# Fitting a minibinder to an arsenate reductase family protein

The site in question, on an arsenate reductase family protein from Amygdalobacter indicium, poses an awkward chemical problem. It is made of loops and stretches of helix, with flexible, positively charged side chains scattered among small and polar ones. Water already serves such groups well, so a binder has to offer them something better than the solvent it displaces.

Target sequence: MTLYAYRACSTCRRAEKWLQEHQIDYNFVSVKTANLQTSDIVRWQKLSNLPLKRFFNTSGQVYRRLNLKDKLATLTEDEQRQILISDGMLLKRPILVAENFVLVGFQEAEWAAKLDKLA

The starting design is a 91-residue minibinder: QSRAEEFIKDLEEFMEENPVSEKRRKFAELMREYYEKGASIKELYKVAGKFLEENFGYPSLKEFEKFLEELKDPDERYDFIMDNMIEEEDQ

Co-folded model of the target and the binder:
């Protein structure tokens, strides 16, 4: 499993602590250095069953300076994915990517439900 | 002071556009108060670091200052501050 995260983010650290306490192995990848393709985002949408908007860091500075709140609804999903991968600071974190599911953001109950059987 | 003004503008636009927790609201009010008293961006960061330590317990003020030395980009500094004020209800 791969955890996409940002080193200064407290939510990301809580997720790491949770995984470690549950003895779940993972690879850490910084959102700033991840070399993502739009096909990765398509796959993650499918595996999470979440809309594309949930993958954006809406509190982030890049999101706000690009005025994405107003612009995303006017763009195709392919265009939105291109924007999302263009700057790692746009990516919601943490994201846990497993073979058959993807979790976006850290919610202990949701993570426990998906990961109980893997420990 | 244009950096301080930009910080306040970005923070207040976030507050207008999103449901925000009580702690985030108090933070925005505190930043506005210091800005109106003439605080530089450097002083605003220092006040932000104290707010994080007092209200969230992490990062400590020493850790905060260390992260600021590593994060020279104002956008990264803003995101660092905001990413450490996320509560469960903000999901």
């Amino acid at each position: 499993m791969t955890l996409y995260a940002y080193r200064a983010c407290s939510t990301c650290r809580r997720a790491e602590k949770w995984l470690q306490e549950h003895q779940i192995d993972y690879n850490f990848v910084s959102v700033k250095t991840a070399n993502l393709q739009t096909s990765d985002i398509v796959r993650w949408q499918k595996l999470s069953n979440l809309p594309l908007k949930r993958f954006f860091n809406t509190s982030g500075q890049v999101y706000r300076r690009l005025n994405l709140k107003d612009k995303l609804a006017t763009l195709t999903e392919d265009e939105q994915r291109q924007i999302l991968i263009s700057d790692g600071m746009l990516l919601k974190r943490p994201i846990l990517v497993a073979e058959n599911f993807v979790l976006v953001g850290f919610q202990e109950a949701e993570w426990a439900a998906k990961l109980d059987k893997l420990a | 002071q244009s950096r301080a003004e930009e910080f306040i503008k970005d923070l207040e636009e976030f507050m207008e556009e999103n449901p925000v927790s009580e702690k985030r609201r108090k933070f925005a009010e505190l930043m506005r108060e210091y800005y109106e008293k003439g605080a530089s961006i450097k002083e605003l960061y220092k006040v932000a670091g104290k707010f994080l330590e007092e209200n969230f317990g992490y990062p400590s003020l020493k850790e905060f200052e260390k992260f600021l030395e590593e994060l020279k980009d104002p956008d990264e500094r803003y995101d660092f501050i905001m990413d450490n004020m996320i509560e469960e209800e903000d999901q």

All structures and binding effects described here are inferred by computation, and none has been observed in an experiment. Each candidate is made from the current lead, the best design so far, and compared with it. The first lead is the starting design, which has no reliably predicted position on the target.

## Aspartate in place of Tyr58

With aspartate in place of Tyr58, in a binder loop, the candidate ranks worse. The mutation trades a large aromatic ring for a short, negatively charged side chain. Neither version settles into a credible complex, so there are no contacts to explain the difference. Tyrosine stays.

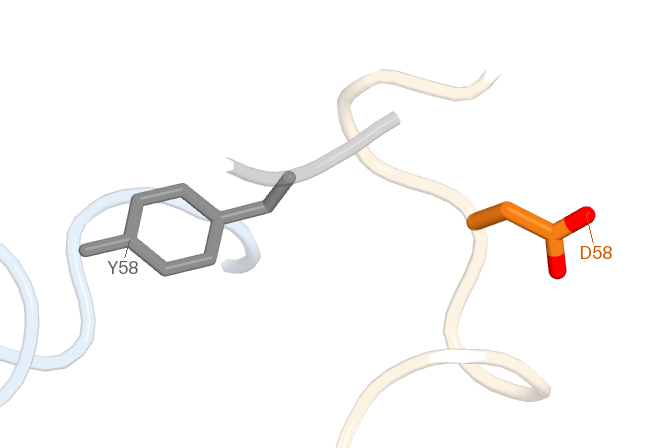
Aspartate in place of binder Tyr58, with the old binder overlaid on the new pose and no target residue near enough to draw; close-ups show old side chains in gray, new ones in orange and target residues in blue. Here and below, any dashes link polar atoms that lie close in one sampled model; the text follows the consensus of the predictions, so the two can differ.

## Phenylalanine in place of Asp83

Phenylalanine in place of Asp83, in the binder's fifth helix, is expected to hurt. A bulky hydrophobic group can help when it finds a surface to cover, but the binder's placement remains uncertain and no such fit can be established. The mutation is dropped.

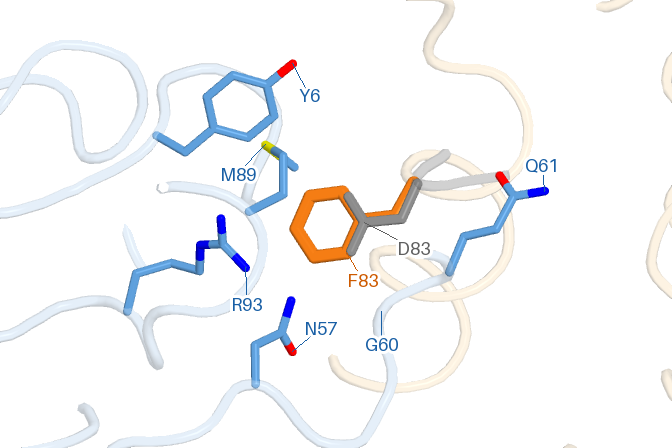
Phenylalanine in place of binder Asp83, with the old binder overlaid on the new pose, beside target Tyr6, Asn57, Gly60, Gln61, Met89 and Arg93.

## Arginine in place of Tyr78

In the same helix, arginine in place of Tyr78 also ranks worse. Extra positive charge may be unwelcome near an arginine-rich site, although without a dependable pose for either design this is conjecture. The starting design remains the current lead.

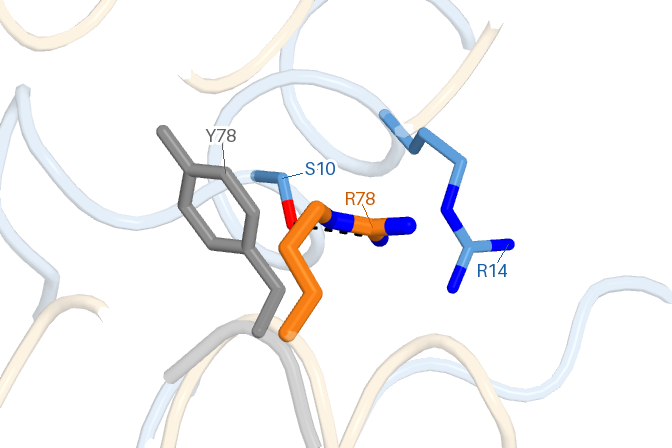
Arginine in place of binder Tyr78, with the old binder overlaid on the new pose, beside target Ser10 and Arg14.

## Glutamine in place of Tyr58

Glutamine in place of Tyr58 ranks far better. The binder now takes up a well-defined position, with Gln58 hydrogen bonding to target Arg13.

Glutamine's amide oxygen can accept a hydrogen bond from arginine. So can aspartate, which ranked worse here, so charge complementarity is evidently not enough. Glutamine's longer reach or its neutrality may suit this loop better. This candidate becomes the current lead.

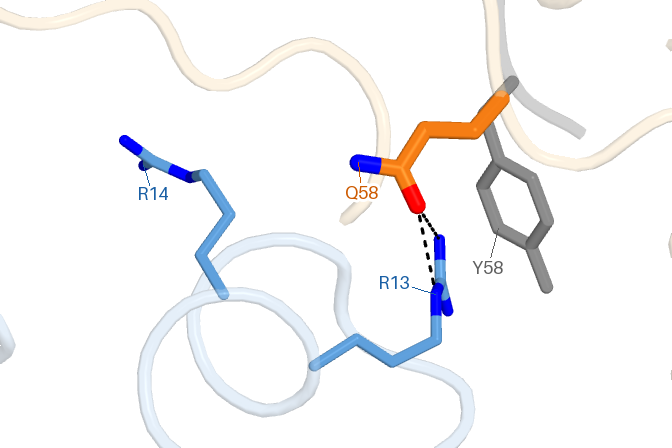
Glutamine in place of binder Tyr58, with target Arg13 and Arg14.

## Lysine in place of Arg32

Lysine in place of Arg32, in the binder's second helix, ranks far worse. Neither side chain makes lasting contact with the target, yet the binder shifts. Its Phe67 comes away from target Arg7, its Asp75 loses a hydrogen bond to target Gln61, and the main-chain hydrogen bond between its Asp83 and target Ser10 disappears.

The charge is unchanged, so the effect may pass through the binder's own structure, but the contacts do not reveal how. Arginine is kept.

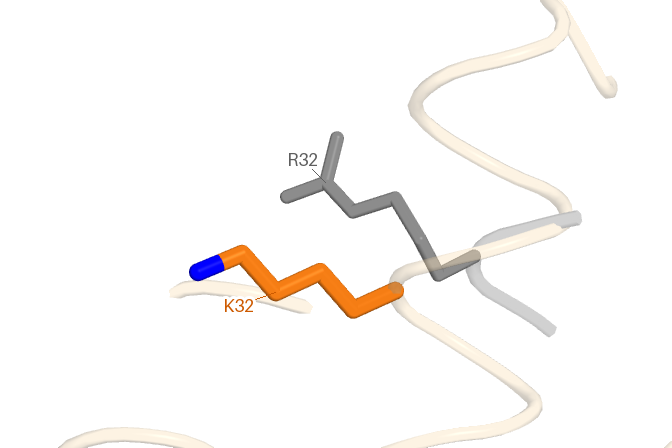
Lysine in place of binder Arg32, with no target residue near enough to draw.

## Lysine in place of Glu53

Putting lysine in place of Glu53, in the binder's third helix, is expected to hurt greatly. Glu53 has no persistent partner on the target, but reversing its charge leaves the whole complex poorly defined. No lost contact at this position accounts for that, and a change in overall charge or in the binder's fold is only a possibility. The lead is unchanged.

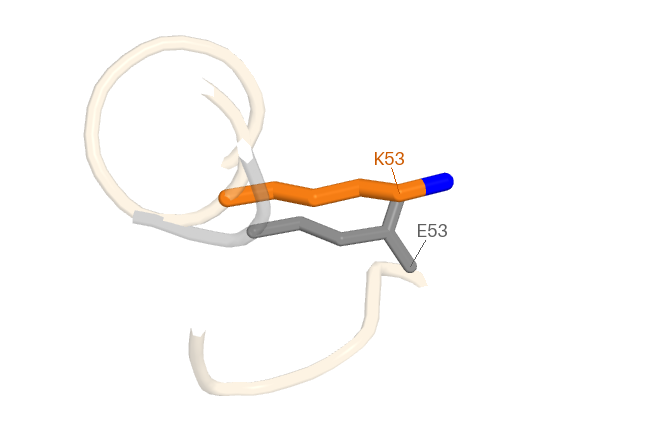
Lysine in place of binder Glu53, with no target residue near enough to draw.

## Isoleucine in place of Leu71

Isoleucine in place of Leu71, in a binder loop, ranks better. Leucine grazes target Tyr6 and Lys32, while isoleucine grazes target Tyr6 and Ala8. The clearer change is nearby, where binder Glu76 gains a hydrogen bond to target Tyr6 and packs against both that ring and target Lys32.

Isoleucine branches closer to the backbone than leucine does, which may shape the loop so that the following helix sits more favorably. Ile71 joins Gln58 in the current lead.

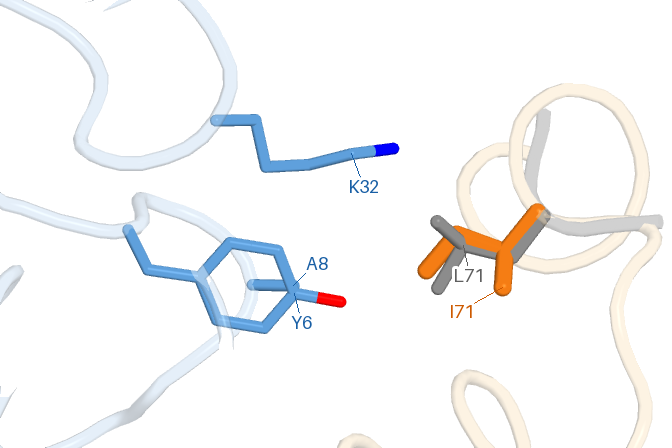
Isoleucine in place of binder Leu71, with target Tyr6, Ala8 and Lys32.

## Tryptophan, tyrosine and leucine in place of Phe67, Asp75 and Gln91

This candidate has tryptophan in place of Phe67, tyrosine in place of Asp75 and leucine in place of Gln91, and it ranks far worse. No reliable complex is predicted.

In the lead, Phe67 of the binder's fourth helix rests against target Arg7 and Ala8. Asp75, in the fifth helix, packs and hydrogen bonds with target Gln61 and forms a salt bridge with target Arg65. The terminal Gln91 only brushes target Phe106 and Gln107. Tyrosine cannot make that salt bridge, and tryptophan may be too large, but the effects cannot be separated. None of the mutations is kept.

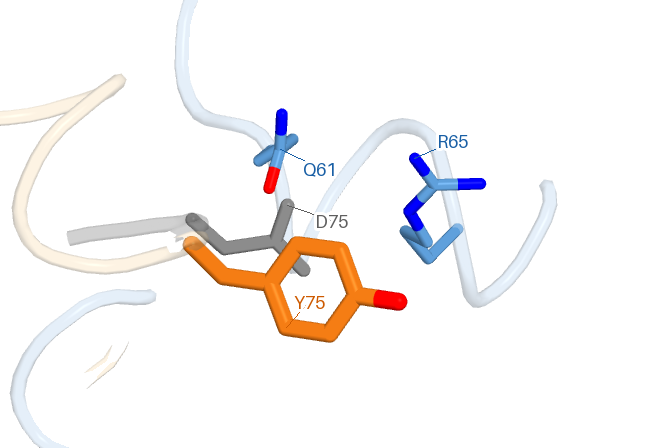
Tyrosine in place of binder Asp75, with target Gln61 and Arg65.

## Phenylalanine, glutamate and leucine in place of Gln58, Lys66 and Ile71

Together, phenylalanine in place of Gln58, glutamate in place of Lys66 and leucine in place of Ile71 are expected to hurt considerably. Phe58 packs against target Ser10 and Arg13 but cannot reproduce glutamine's hydrogen bond. Leu71 lies against target Tyr6, and position 66, in the fourth helix, stays clear of the target in both designs.

The binder moves, its Asp75 loses the hydrogen bond to target Gln61, and its Glu76 lets go of target Tyr6. New packing apparently fails to make up for these losses, though no single mutation can be blamed. The current lead stands.

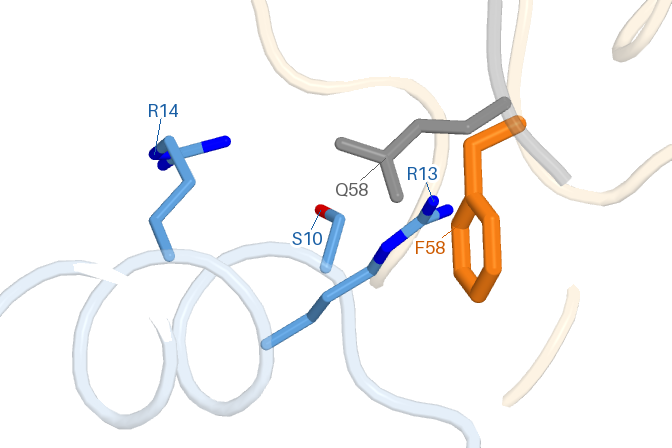
Phenylalanine in place of binder Gln58, with target Ser10, Arg13 and Arg14.

## Methionine in place of Ile71

With methionine in place of Ile71, the candidate ranks worse. Both residues skim target Tyr6 and Ala8, and binder Asp75 even gains packing against target Arg65, so the contacts do not explain the decline. Flexible, unbranched methionine may support the loop less well. Isoleucine stays.

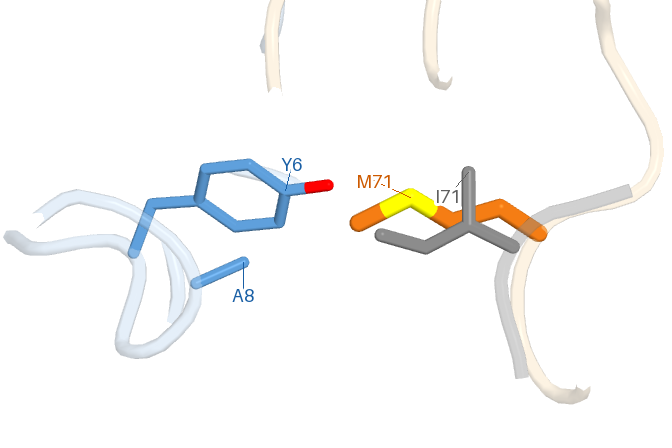
Methionine in place of binder Ile71, with target Tyr6 and Ala8.

## Lysine, aspartate and phenylalanine in place of Arg32, Glu76 and Tyr78

The combination of lysine in place of Arg32, aspartate in place of Glu76 and phenylalanine in place of Tyr78 ranks better. The shorter Asp76 keeps the salt bridge to target Lys32, gives up the packing on that lysine and the contacts with target Tyr6, and rests against target Met89 instead. Phe78 packs on target Gln61 as tyrosine did, so that contact needs no hydroxyl. Elsewhere, binder Asp10 gains a salt bridge to target Arg64, and binder Asn18 meets target Ser59.

Binder Lys32 still has no stable contact with the target. Alone, in an earlier lead, it ranked far worse, which shows how much the surrounding sequence can matter. The gain belongs to the set, and all three mutations enter the current lead.

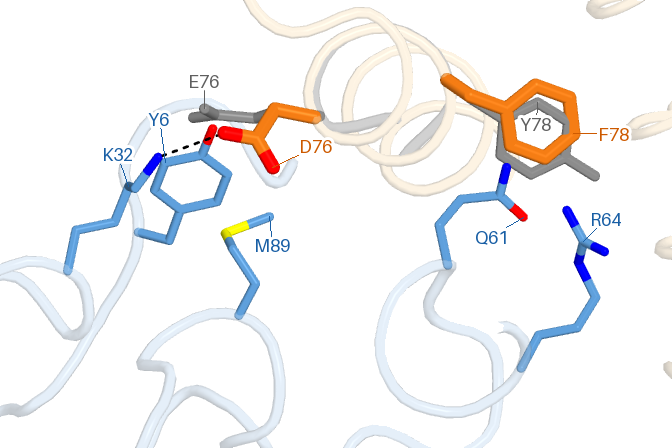
Aspartate in place of binder Glu76 and phenylalanine in place of binder Tyr78, with target Tyr6, Lys32, Gln61, Arg64 and Met89.

## Lysine, methionine and tyrosine in place of Glu13, Phe14 and Phe67

A candidate with lysine in place of Glu13, methionine in place of Phe14 and tyrosine in place of Phe67 ranks far worse. Its position on the target becomes uncertain.

In the lead's first helix, Glu13 packs against target Arg64 and forms a salt bridge with it, while Phe14 lightly touches target Ser59. Lysine would turn that attraction into repulsion. This is a plausible cause, but the smaller side chain at 14 or the new hydroxyl at 67, by target Arg7 and Ala8, could also contribute. The set is discarded.

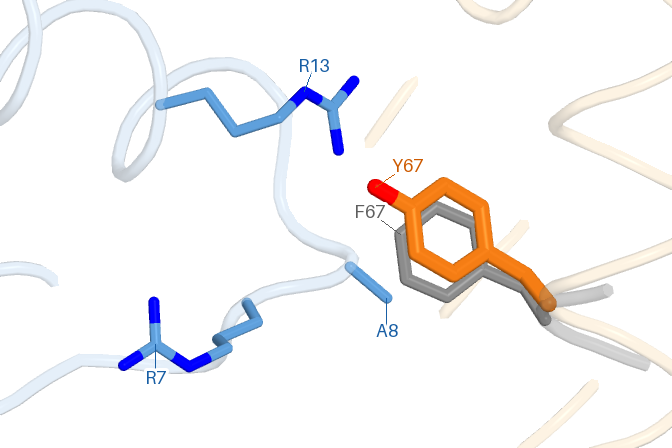
Tyrosine in place of binder Phe67, with target Arg7, Ala8 and Arg13.

## Histidine, leucine and glycine in place of Ile71, Phe78 and Asp79

Histidine in place of Ile71, leucine in place of Phe78 and glycine in place of Asp79 are jointly expected to hurt a great deal. The candidate has no dependable pose.

In the lead, binder Asp79 fits against target Gly60, Gln61 and Met89 and hydrogen bonds to the backbone of Gln61. Glycine removes that side chain and tends to loosen helices. The ring beside target Gln61 goes too, and the loop residue near target Tyr6 and Ala8 turns polar. Any of these could matter, and none is carried forward.

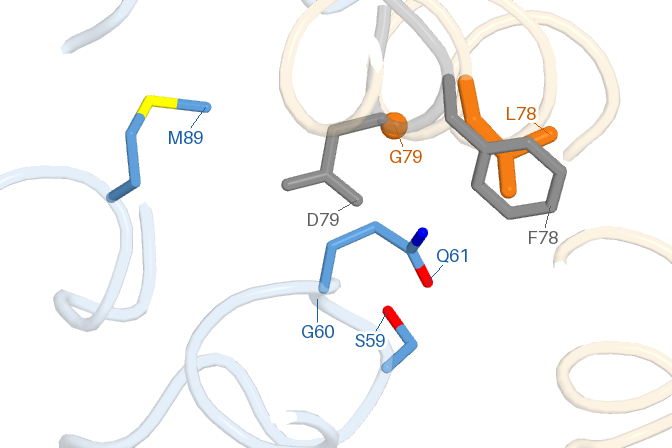
Glycine in place of binder Asp79 and leucine in place of binder Phe78, overlaid on the earlier design's pose, with target Ser59, Gly60, Gln61 and Met89.

## Lysine, phenylalanine and alanine in place of Asp10, Gln58 and Ile86

With lysine in place of Asp10, phenylalanine in place of Gln58 and alanine in place of Ile86, the design ranks far worse. Again, no clear complex forms.

Binder Asp10, in the first helix, hydrogen bonds to target Gln61 and pairs with target Arg64 and Arg65, so lysine would bring positive charge into an already positive patch. Phe58 forfeits the hydrogen bond to target Arg13, while the binder's loop residue Ile86 has only glancing contact with target Ser10 and Thr11 to lose. The polar losses are the likelier causes, though neither is tested alone. The lead is retained.

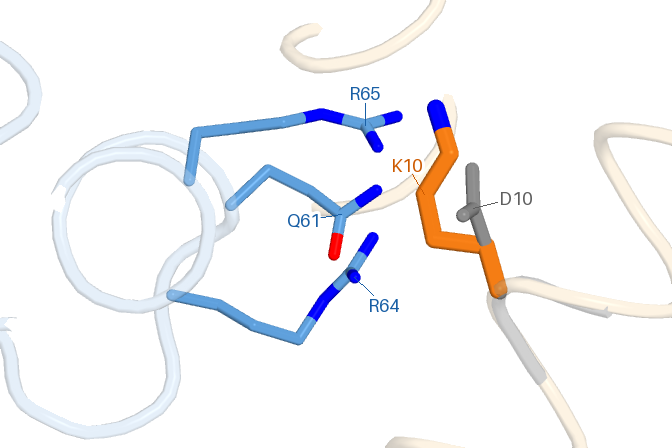
Lysine in place of binder Asp10, overlaid on the earlier design's pose, with target Gln61, Arg64 and Arg65.

## Serine in place of Asn84

Serine in place of Asn84, in the binder's fifth helix, ranks far worse. Asparagine hydrogen bonds to both the backbone of target Ala8 and target Arg13, whereas serine merely brushes target Ser10. Binder Asp83 also loses its packing on target Cys9 and its main-chain bond with target Ser10, and binder Asp79 leaves target Met89.

New packing of binder Phe67 on target Arg13, and of binder Asp75 on target Arg65, does not compensate. An amide can donate and accept hydrogen bonds across a span that serine's short hydroxyl probably cannot cover. Asparagine stays.

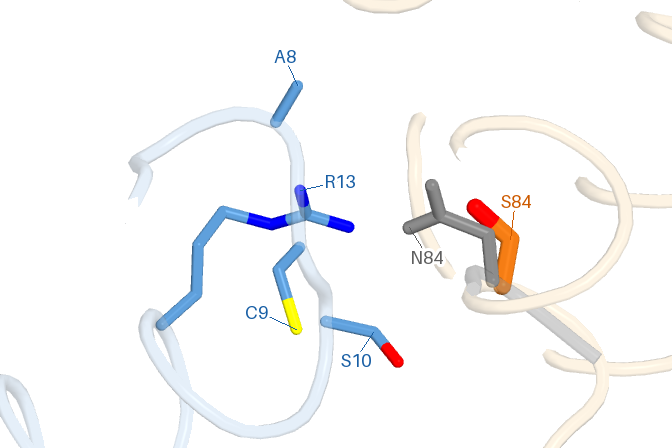
Serine in place of binder Asn84, with target Ala8, Cys9, Ser10 and Arg13.

## Alanine in place of Asp83

Alanine in place of Asp83 is expected to hurt substantially. It still packs against target Cys9, and its backbone keeps a hydrogen bond to target Ser10. However, the salt bridge with target Arg93 and the bond to the main chain of Ser10 are gone, and binder Asn18 parts from target Ser59.

The carboxylate appears both to pair with the arginine and to help seat the helix. That would also fit the earlier result with uncharged phenylalanine, although no pose was available then. Aspartate is kept.

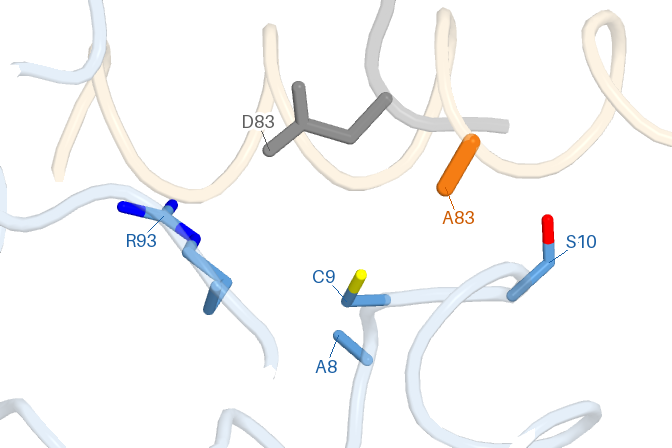
Alanine in place of binder Asp83, with target Ala8, Cys9, Ser10 and Arg93.

## Valine, asparagine and tyrosine in place of Phe14, Glu17 and Phe67

Valine in place of Phe14, asparagine in place of Glu17 and tyrosine in place of Phe67 give a candidate that ranks far worse. It cannot be placed reliably on the target.

In the lead, the first-helix residues Phe14 and Glu17 only graze target Ser59 and Arg64, respectively. Valine and asparagine both favor helices poorly and might unsettle this one. Tyr67 may also sit badly against target Arg7 and Ala8, but both candidates carrying it also change binder Phe14, so its own effect is unknown. The lead is unchanged.

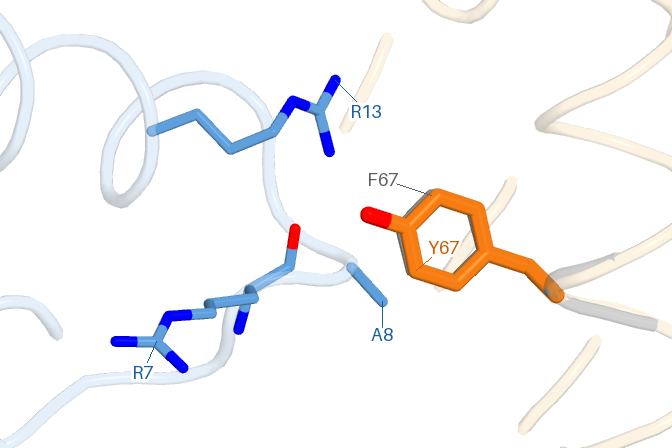
Tyrosine in place of binder Phe67, overlaid on the earlier design's pose, with target Arg7, Ala8 and Arg13.

## The resulting design and what the target favors

The best design overall is the lead carrying Lys32, Gln58, Ile71, Asp76 and Phe78. It ranks far better than the start and has a confidently predicted interface.

Final sequence: QSRAEEFIKDLEEFMEENPVSEKRRKFAELMKEYYEKGASIKELYKVAGKFLEENFGQPSLKEFEKFLEEIKDPDDRFDFIMDNMIEEEDQ

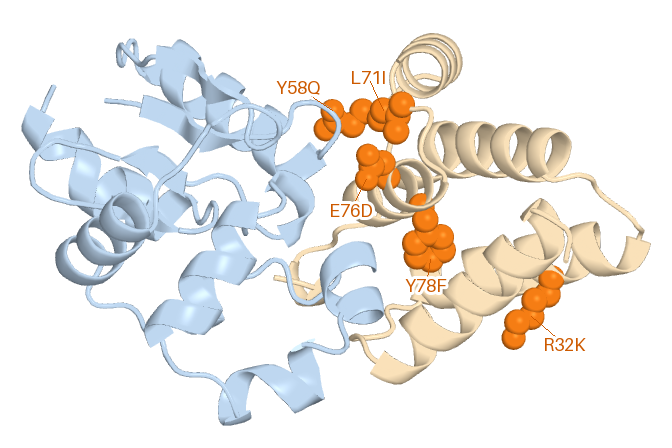
The whole final complex, with the target in pale blue, the binder in pale orange and side chains that differ from the start as orange spheres.

The predictions favor a binder that answers this site's positive charges with well-placed carboxylates. From the first helix, Asp10 meets target Arg64 and Arg65, and Glu13 meets target Arg64. From the fifth, Asp75, Asp76 and Asp83 pair with target Arg65, Lys32 and Arg93, respectively, while Asp79 bonds to the backbone of target Gln61. Only at position 83 is the acid's value shown by a lone mutation.

Near target Arg13, the predictions favor neutral amides: glutamine at binder position 58, and asparagine at 84, where it also reaches the backbone of target Ala8. Binder phenylalanines supply packing, with Phe67 on target Arg7 and Ala8, Phe78 on target Gln61 and Phe80 on target Ala8. In the binder's loop at 71, isoleucine is preferred to leucine or methionine.

The changes to avoid, on these predictions, are turning the binder's acids into lysines, trading its hydrogen-bonding side chains for hydrophobic bulk, and trimming Asp83 or Asn84. Even positions away from the target call for care, since lone mutations at binder positions 32 and 53 are enough to disturb the modelled complex.